What makes a better minibinder for an Enterobacterales lipoprotein: a mutant-by-mutant walkthrough

The residue to notice first on this target is a methionine that follows three glycines in a loop. It offers a greasy, flexible side chain, right beside a stretch of backbone with no side chains to cover it. Close by are a lysine, a serine and a glutamate, and across the site lies a second loop rich in hydrophobic and aromatic residues. The target is a lipoprotein from Enterobacterales.

Target sequence: MFFVLSLFLLSACSLQAEFTPEGENLNDATVGVPYYNQINIFGGIVLSYDIYGKQVIAGDIHPDNLGLHLQYCGDDEFNNCIQIRGIPTKAGIAKVRIHGGLGGGMLSKSGEFDKTYTVTIKDSEGSS

The methionine is Met106, the glycines are Gly103 to Gly105, and the second loop runs from Ile45 to Gly53. The binder is a 74-residue, three-helix minibinder.

Starting binder sequence: DEDYEYLKKKVEEVVAEIKKKGNFSAGEQLKIQMLIQYINEYLEEFEKTDDEREKILILLHIAHYIVQLQKVLQ

Predicted complex (target, then binder):
């Protein structure tokens, strides 16, 4: 009975993404200091190519003029690892939105993900 | 529809290139079979799908697997 019920429930579910880091607030950044963070996406394959086979980043940073950018980690077969990198040029709040399509196994419905992190960019410490 | 026909043609081209090369390891052959199976399943699913948003995601799956298939040729 449990096996039949479990199989029925699984066949009805869409893919859902899990993320690291957990939560919505990433480590703070500081103007003029190189910043690095890594976002990992689990639960399926990040659909990271357009129709013509060009790689597309599954996310954006807003505003885009604070000195931070996204790129794939580039060291695995899947683009499930996205780096936040740069040297911030202004204090402020960066919204890092990770969104896109999540690919799955045979006959399962596609999933989608949409997660927003916040990076607080502080003025230089010790203001000398 | 136009993107669907483009991708179907692209699959045929990549499969033809695979047949011409012909010299693959056992692991590569298994990966090729798996990728072609996934592509065919998504091509069939596109034909059955009415929702425009789901159609776009299906096409993106096909495109993704075509890229993976092309990497085996390299």
């Amino acid at each position: 009975m449990f096996f039949v019920l479990s199989l029925f429930l699984l066949s009805a579910c869409s893919l859902q993404a899990e993320f690291t880091p957990e939560g919505e607030n990433l480590n703070d950044a500081t103007v003029g200091v190189p910043y690095y963070n890594q976002i990992n996406i689990f639960g399926g394959i990040v659909l990271s190519y357009d129709i013509y086979g060009k790689q597309v980043i599954a996310g954006d940073i807003h505003p885009d003029n604070l000195g931070l950018h996204l790129q794939y980690c580039g060291d695995d077969e899947f683009n499930n690892c996205i780096q936040i990198r740069g040297i911030p040029t202004k204090a402020g709040i960066a919204k890092v939105r990770i969104h896109g399509g999540l690919g799955g196994g045979m006959l399962s419905k596609s999933g989608e993900f949409d997660k927003t992190y916040t990076v607080t960019i502080k003025d230089s410490e010790g203001s000398s | 529809d136009e993107d669907y026909e483009y991708l179907k043609k692209k699959v045929e081209e990549v499969v033809a290139e695979i047949k011409k090369k012909g010299n693959f390891s056992a692991g590569e052959q298994l990966k090729i079979q798996m990728l072609i199976q996934y592509i065919n399943e998504y091509l069939e699913e596109f034909e059955k799908t009415d929702d425009e948003r789901e159609k776009i995601l299906i096409l993106l799956h096909i495109a993704h697997y075509i890229v993976q298939l092309q990497k085996v040729l390299q």

Helix 1 of the binder touches the target's Ile51 and Tyr52, helix 2 covers Met106 and the glycines, and helix 3 runs between the two loops, with Arg53 in a salt bridge to the target's Glu112. All the structures below are computed, and so is every verdict on binding; none of it has been measured. "The parent" means the best design so far.

1. The first mutant carries Tyr38→Ile, Leu60→Tyr and His64→Ser. In the parent, Tyr38 on helix 2 lies against the target's Met106, while on helix 3 Leu60 meets Leu47 and His64 touches Ile45, Leu47 and Tyr49. With these three substitutions in place, the binder is predicted to underperform the parent, which stays as it is. The model finds no dependable placement for the new side chains, so the contacts can't explain the result. One plausible factor is that serine is much smaller than the histidine it replaces.

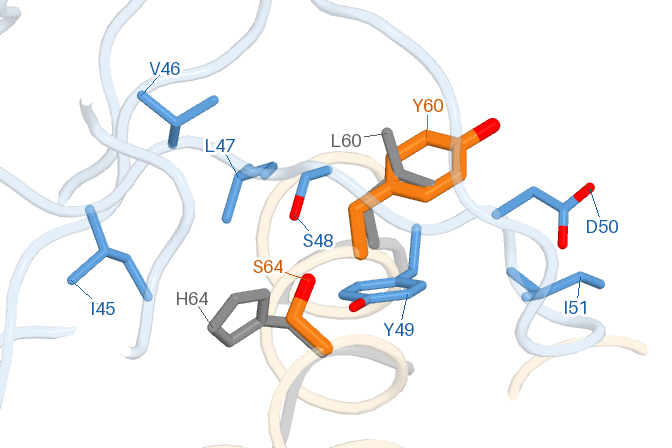
Close-up of His64→Ser and Leu60→Tyr near target residues Ile45 to Ile51, with the old side chains in gray, the new ones in orange and the target's residues in blue. These views use one predicted model apiece and draw its polar contacts as dashes; the text counts only contacts that most of the models share.

2. Next come Glu41→Gln, Tyr42→Phe and Gln68→Ala. Glu41 rests on the target's Met106, Tyr42 hydrogen-bonds to the backbone of Gly104, and Gln68 makes only faint contact with Tyr49 and Glu77. Where this trio is made, the binder's affinity is predicted to hold about level, and the parent is kept. Gln41 still covers Met106, Phe42 grazes Gly104 and Gly105, and Ala68 has no lasting contact. Phenylalanine lacks tyrosine's hydroxyl, so that hydrogen bond is probably either dispensable or offset by something else in the set.

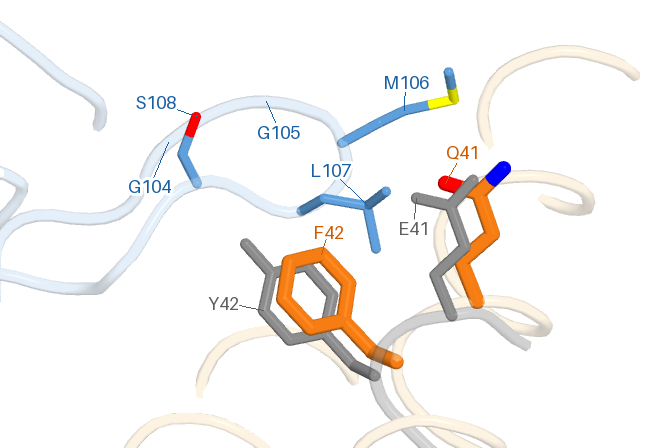
Close-up of Tyr42→Phe and Glu41→Gln beside target residues Gly104, Gly105, Met106, Leu107 and Ser108.

3. This mutant combines Gln29→Glu, Leu30→Ala and Gln68→Met. Residues 29 and 30, on helix 2, have no lasting contact with the target, and Gln68 has only its faint touch on Tyr49 and Glu77. If the three are introduced together, binding is predicted to improve by a large margin, so all three go into the new parent. Met68 now sits firmly against the target's Glu77, Gln37 reaches Met106, and His64 hydrogen-bonds to the backbone of Ser48. Methionine's long, nonpolar side chain may suit this edge of the site, though the set doesn't show which substitution matters most.

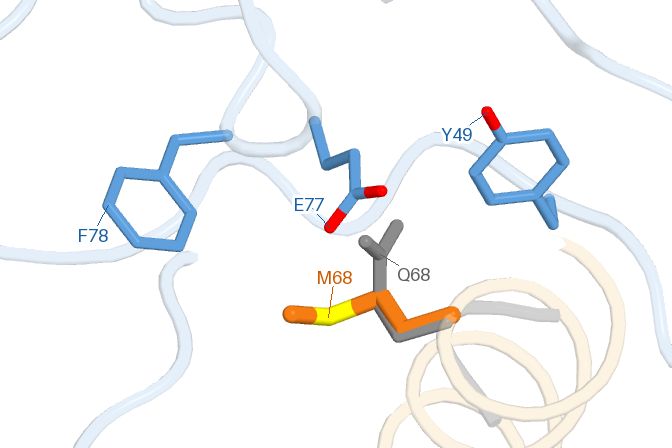
Close-up of Gln68→Met with target residues Tyr49, Glu77 and Phe78.

4. Two helix 3 substitutions follow, Leu57→Ile and His61→Asn. Leu57 touches the target's Ser110 and Glu112; His61 touches Leu47, Gly103 and Ser110 and hydrogen-bonds to the backbone of Gly104. The complex formed by the target and this mutant is predicted to be tighter than the parent's, and both changes are kept. Ile57 stays on Glu112, while Asn61 lies on Leu47 and hydrogen-bonds to Ser110. Tyr6 also gains Ile51, though Gln37 and Glu41 let go of Met106. Asparagine is small and polar, which probably fits a spot next to a serine.

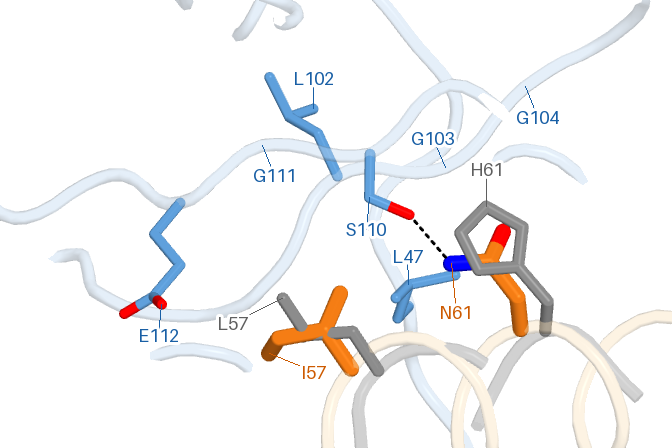
Close-up of His61→Asn and Leu57→Ile with target residues Leu47, Leu102, Gly103, Gly104, Ser110, Gly111 and Glu112.

5. Here the changes are Glu45→Ser, Ile57→Thr and Leu60→Asn. Glu45 lies on the target's Ser108, Ile57 on Glu112 and Leu60 on Leu47. Per the model, this combination probably lowers affinity a great deal, and the parent stands. Ser45 hydrogen-bonds to Ser108 and Asn60 still meets Leu47, but Thr57 has only weak contacts. Ala63 also loses Ile51, and Lys71 loses its hydrogen bond to Tyr49. The likely cost is hydrophobic surface, since two greasy side chains become polar.

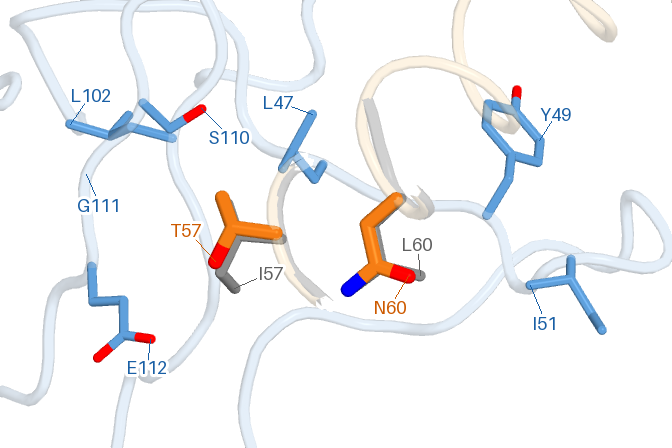
Close-up of Ile57→Thr and Leu60→Asn with target residues Leu47, Tyr49, Ile51, Leu102, Ser110, Gly111 and Glu112.

6. The next pair is Asp3→Val, on helix 1, and Asn61→Leu. Asp3 touches the target's Ile51, and Asn61 holds Leu47 and the hydrogen bond to Ser110. With both in place, the binder is predicted to fall far short of the parent, which is retained. Val3 keeps Ile51, and Leu61 meets Leu47 and Gly103, but Tyr6 and Leu7 both come off Ile51. Leucine can't make the hydrogen bond to Ser110, which may be part of the loss.

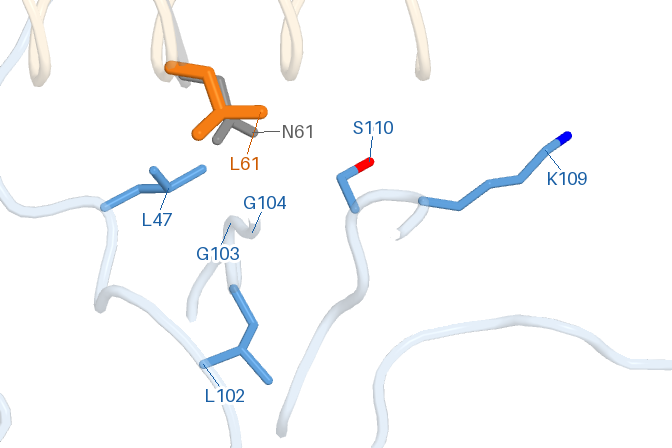
Close-up of Asn61→Leu with target residues Leu47, Leu102, Gly103, Gly104, Lys109 and Ser110.

7. Position 61 changes again, with Asn61→Val joined by Val67→Asn. Asn61 has the same contacts as before, and Val67 lies on the target's Tyr49 and Gly53. Where these are made, affinity is predicted to slip, and the parent carries on. Val61 keeps Leu47 but not the hydrogen bond to Ser110. Asn67 gains one to Tyr49 yet leaves Gly53, and Ala63 loses Ile51. Valine, like leucine, has no polar group to offer Ser110, which fits the drop without proving the cause.

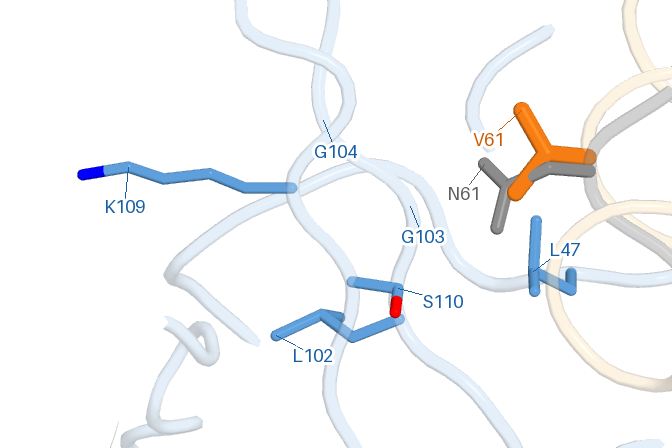
Close-up of Asn61→Val with target residues Leu47, Leu102, Gly103, Gly104, Lys109 and Ser110.

8. This mutant has Tyr38→His, Ala63→Arg and Met68→Phe. Tyr38 rests on the target's Gly105 and Met106, Ala63 on Ile51 and Met68 on Glu77. If they are introduced, binding is predicted to weaken, so none is kept. Arg63 gains a good deal, touching Ile51, Tyr52 and Gly53 and hydrogen-bonding to the backbone of Ile51, and Phe68 moves to Ile45 and Phe78. His38, however, has no lasting contact, and Tyr6 loses Ile51. Histidine is smaller and more polar than tyrosine, so it may cover Met106 less well.

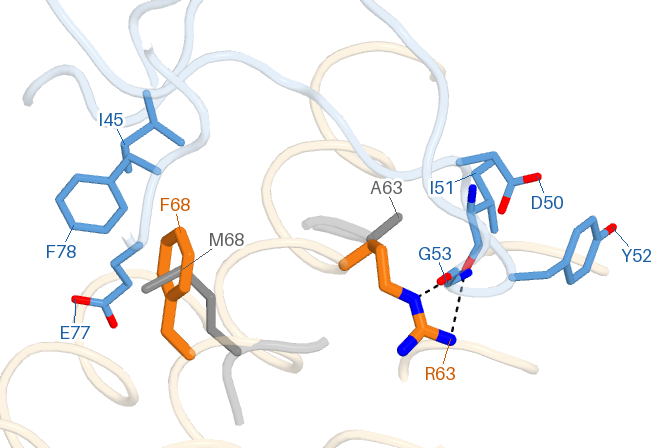
Close-up of Ala63→Arg and Met68→Phe with target residues Ile45, Asp50, Ile51, Tyr52, Gly53, Glu77 and Phe78.

9. Now Tyr38→Trp, Leu60→Ala and Ala63→Gly. The old residues touch the target's Gly105 and Met106, Leu47, and Ile51 respectively. The complex with this mutant is predicted to be much looser than the parent's, and the parent remains. Trp38 holds both of its contacts and Ala60 still reaches Leu47, but Gly63 touches nothing lasting, and Tyr42 loses its hydrogen bond to the backbone of Gly104. Positions 60 and 63 both shrink, which probably costs hydrophobic surface.

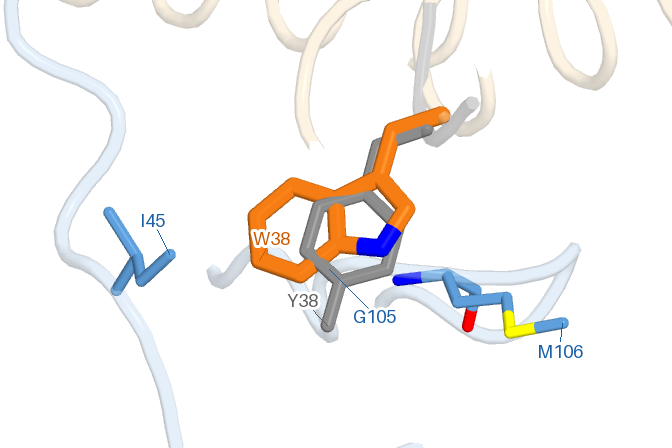
Close-up of Tyr38→Trp with target residues Ile45, Gly105 and Met106.

10. The substitutions are Leu35→Tyr, Glu54→Gln and Ile57→Leu. Residues 35 and 54 have no lasting contact with the target, and Ile57 touches Glu112. Per the model, the trio probably boosts affinity, and it becomes part of the parent. Gln54 now rests on Lys109 and hydrogen-bonds to the backbone of Ser110, Leu57 covers Ser110 and Glu112, and Tyr35 just brushes Glu77. Glu41 and Tyr42 settle on Met106, while Lys31 gives up its salt bridge with Glu77. Glutamine's neutral, polar end is a likely match for exposed backbone, though credit can't be divided among the three.

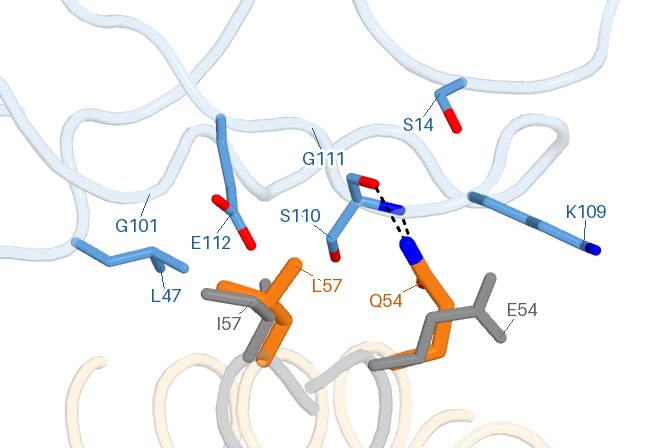
Close-up of Ile57→Leu and Glu54→Gln with target residues Ser14, Leu47, Gly101, Lys109, Ser110, Gly111 and Glu112.

11. Tyr6→Met, Asn61→Gln and Lys71→Met come together. Tyr6 touches the target's Ile51 and Tyr52; Asn61 touches Leu47 and hydrogen-bonds to Ser110 and the backbone of Gly104; Lys71 hydrogen-bonds to Tyr49. With these in place, the binder is predicted to do far worse than the parent, which is unchanged. Met6 keeps both contacts. Gln61 keeps Ser110 but not the bond to Gly104, and Met71 only skims Tyr49. Glutamine has asparagine's chemistry on a longer chain, so size may matter at 61 as well as polarity.

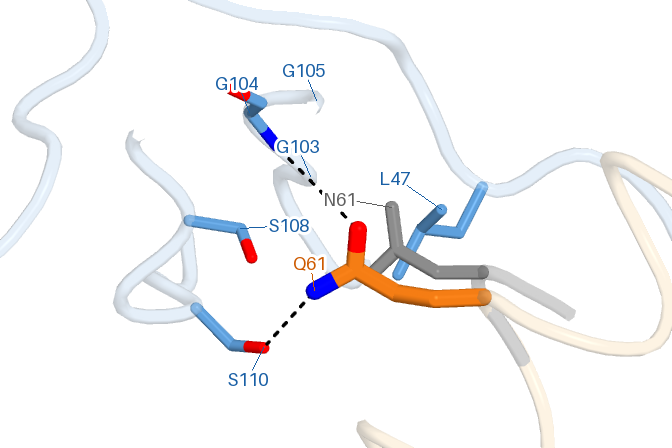
Close-up of Asn61→Gln with target residues Leu47, Gly103, Gly104, Gly105, Ser108 and Ser110.

12. This mutant pairs Asp3→Lys with Ile56→Phe. Asp3 lies on the target's Ile51, and Ile56 has no lasting contact. Where the pair is made, affinity is predicted to be about the same, and the parent is kept. Lys3 still meets Ile51, and Phe56, Leu59 and Leu60 join it there. Reversing the charge at position 3 leaves its contact intact, which suggests that the contact doesn't rely on charge.

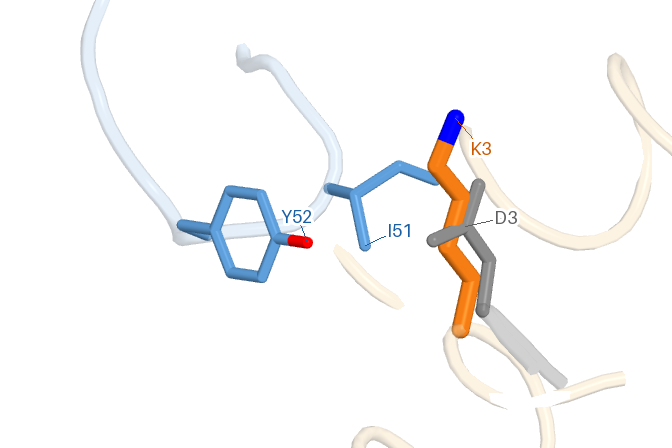
Close-up of Asp3→Lys with target residues Ile51 and Tyr52.

13. Asp3→Val returns, with Lys31→Glu and Leu59→Trp. Asp3 is on the target's Ile51, Lys31 is faintly in touch with Glu77, and Leu59 is faintly in touch with Ile51. If all three are introduced, binding is predicted to weaken, and the parent stays. Val3 holds Ile51 and Trp59 adds nothing firmer, while Glu31 loses its contact. Leu7 leaves Ile51, and Glu41 and Tyr42 leave Met106. A negative residue at 31 near the negative Glu77 is a plausible source of repulsion.

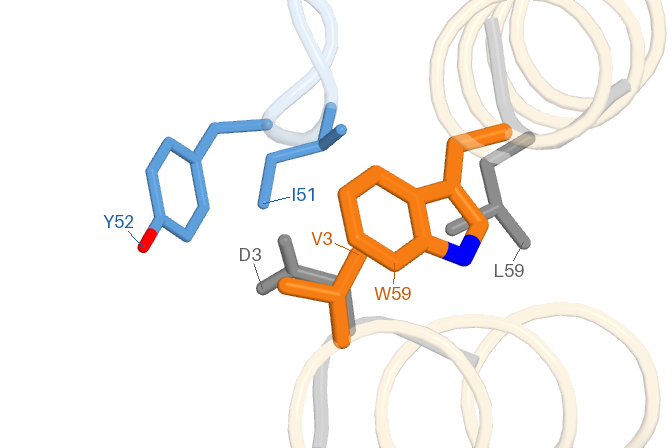
Close-up of Asp3→Val and Leu59→Trp with target residues Ile51 and Tyr52.

14. The pair here is Glu41→His and Leu59→Ile. Glu41 sits on the target's Met106, and Leu59 only lightly touches Ile51. The complex with this mutant is predicted to be tighter than the parent's, and both substitutions are adopted. His41 stays on Met106, where Gln37 joins it, and Tyr38 now hydrogen-bonds to the backbone of Gly104. Ile59 is as faint as before, and Ala63 loses Ile51. An aromatic ring is probably a better partner for methionine than a charged carboxylate.

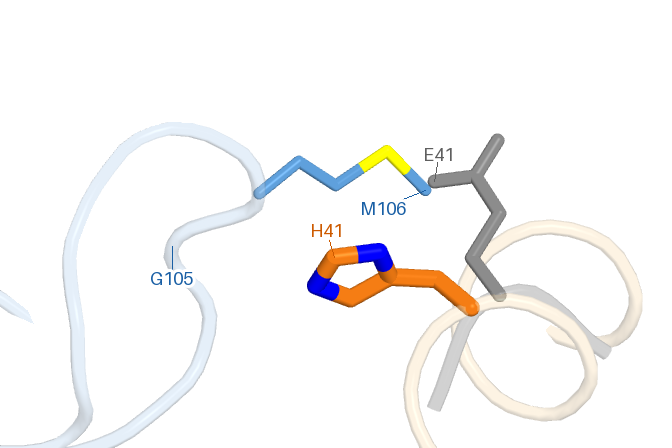
Close-up of Glu41→His with target residues Gly105 and Met106.

15. His41→Glu undoes one of those changes, alongside Gln54→Glu. His41 touches the target's Met106; Gln54 touches Lys109 and hydrogen-bonds to the backbone of Ser110. Per the model, the two together probably lower affinity sharply, and the parent is untouched. Glu41 still meets Met106, but Gln37 leaves it and Tyr38 loses Gly104. Glu54 forms a salt bridge with Lys109 and gives up Ser110. The new charge pairing apparently doesn't make up for what is lost.

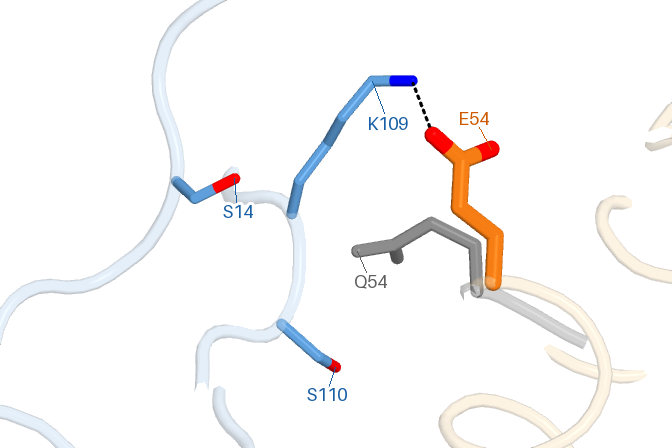
Close-up of Gln54→Glu with target residues Ser14, Lys109 and Ser110.

16. The last mutant has His41→Val, Leu57→Val and Asn61→His. His41 covers the target's Met106, Leu57 covers Ser110 and Glu112, and Asn61 holds Leu47, Ser110 and the backbone of Gly104. With the three in place, the binder is predicted to trail the parent by a wide margin, so the parent stands. Val41 keeps Met106, and His61 keeps Leu47 and the Gly104 bond but loses the one to Ser110. Val57 has only faint contacts, and Tyr38 comes away from Gly104. Valine is shorter than leucine, so it probably covers less at 57.

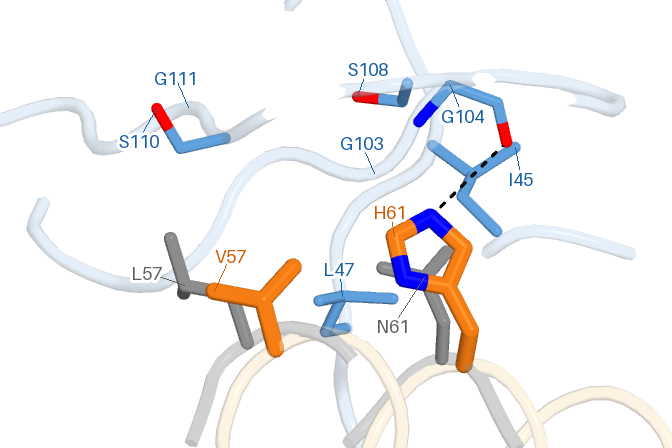
Close-up of Asn61→His and Leu57→Val with target residues Ile45, Leu47, Gly103, Gly104, Ser108, Ser110 and Gly111.

The best design overall is therefore the mutant from paragraph 14, predicted to bind far more tightly than the starting binder.

Final binder sequence: DEDYEYLKKKVEEVVAEIKKKGNFSAGEEAKIQMYIQYINHYLEEFEKTDDERQKILIILNIAHYIVMLQKVLQ

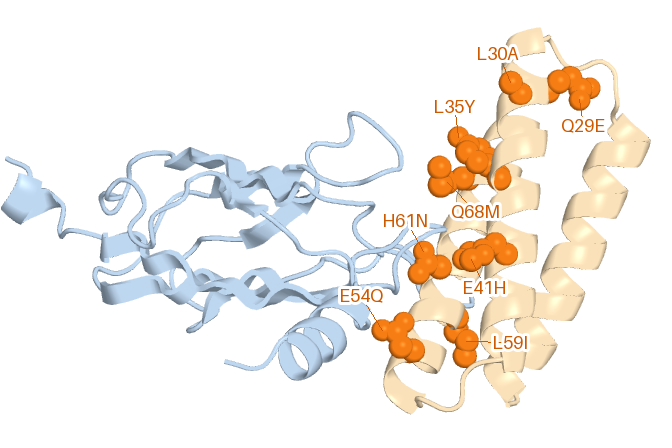
The whole final complex, with the target in pale blue, the binder in pale orange and the side chains that differ from the start as orange spheres.

So what does this target want? The predictions favor three patches, with the caution that every mutant changed several residues at once.

Around the target's Met106 and its glycines, they favor an aromatic helix 2 face: Tyr38, His41 and Tyr42. Isoleucine, histidine and tryptophan at 38 all appear in weaker mutants. At 41, glutamine came out level, while going from histidine to glutamate or valine accompanied large losses. Phenylalanine at 42 looked tolerable.

Around Ser110, Lys109 and Glu112, they favor Asn61, Gln54 and a full-sized aliphatic at 57. Leucine, valine, glutamine and histidine at 61 all sit in losing sets, so small and polar looks best there. Both leucine and isoleucine at 57 appear in improved designs, while threonine and valine appear only in poor ones. Arg53 keeps its salt bridge to Glu112 in the final model, but it was never varied.

Along the second loop, they favor keeping Leu60 on Leu47, His64 on its hydrophobic neighbors and a small alanine at 63. Met68 suits the edge by Glu77 and Phe78; phenylalanine there came with a weaker result. Position 3 tolerates lysine, but valine appeared twice in weaker mutants.

What to avoid is trimming hydrophobic side chains at 57 and 60, removing the polar group at 61, and placing negative charge near Glu77. Nor is a new contact a gain in itself: Arg63 and the Glu54 salt bridge both added interactions in mutants predicted to bind less well.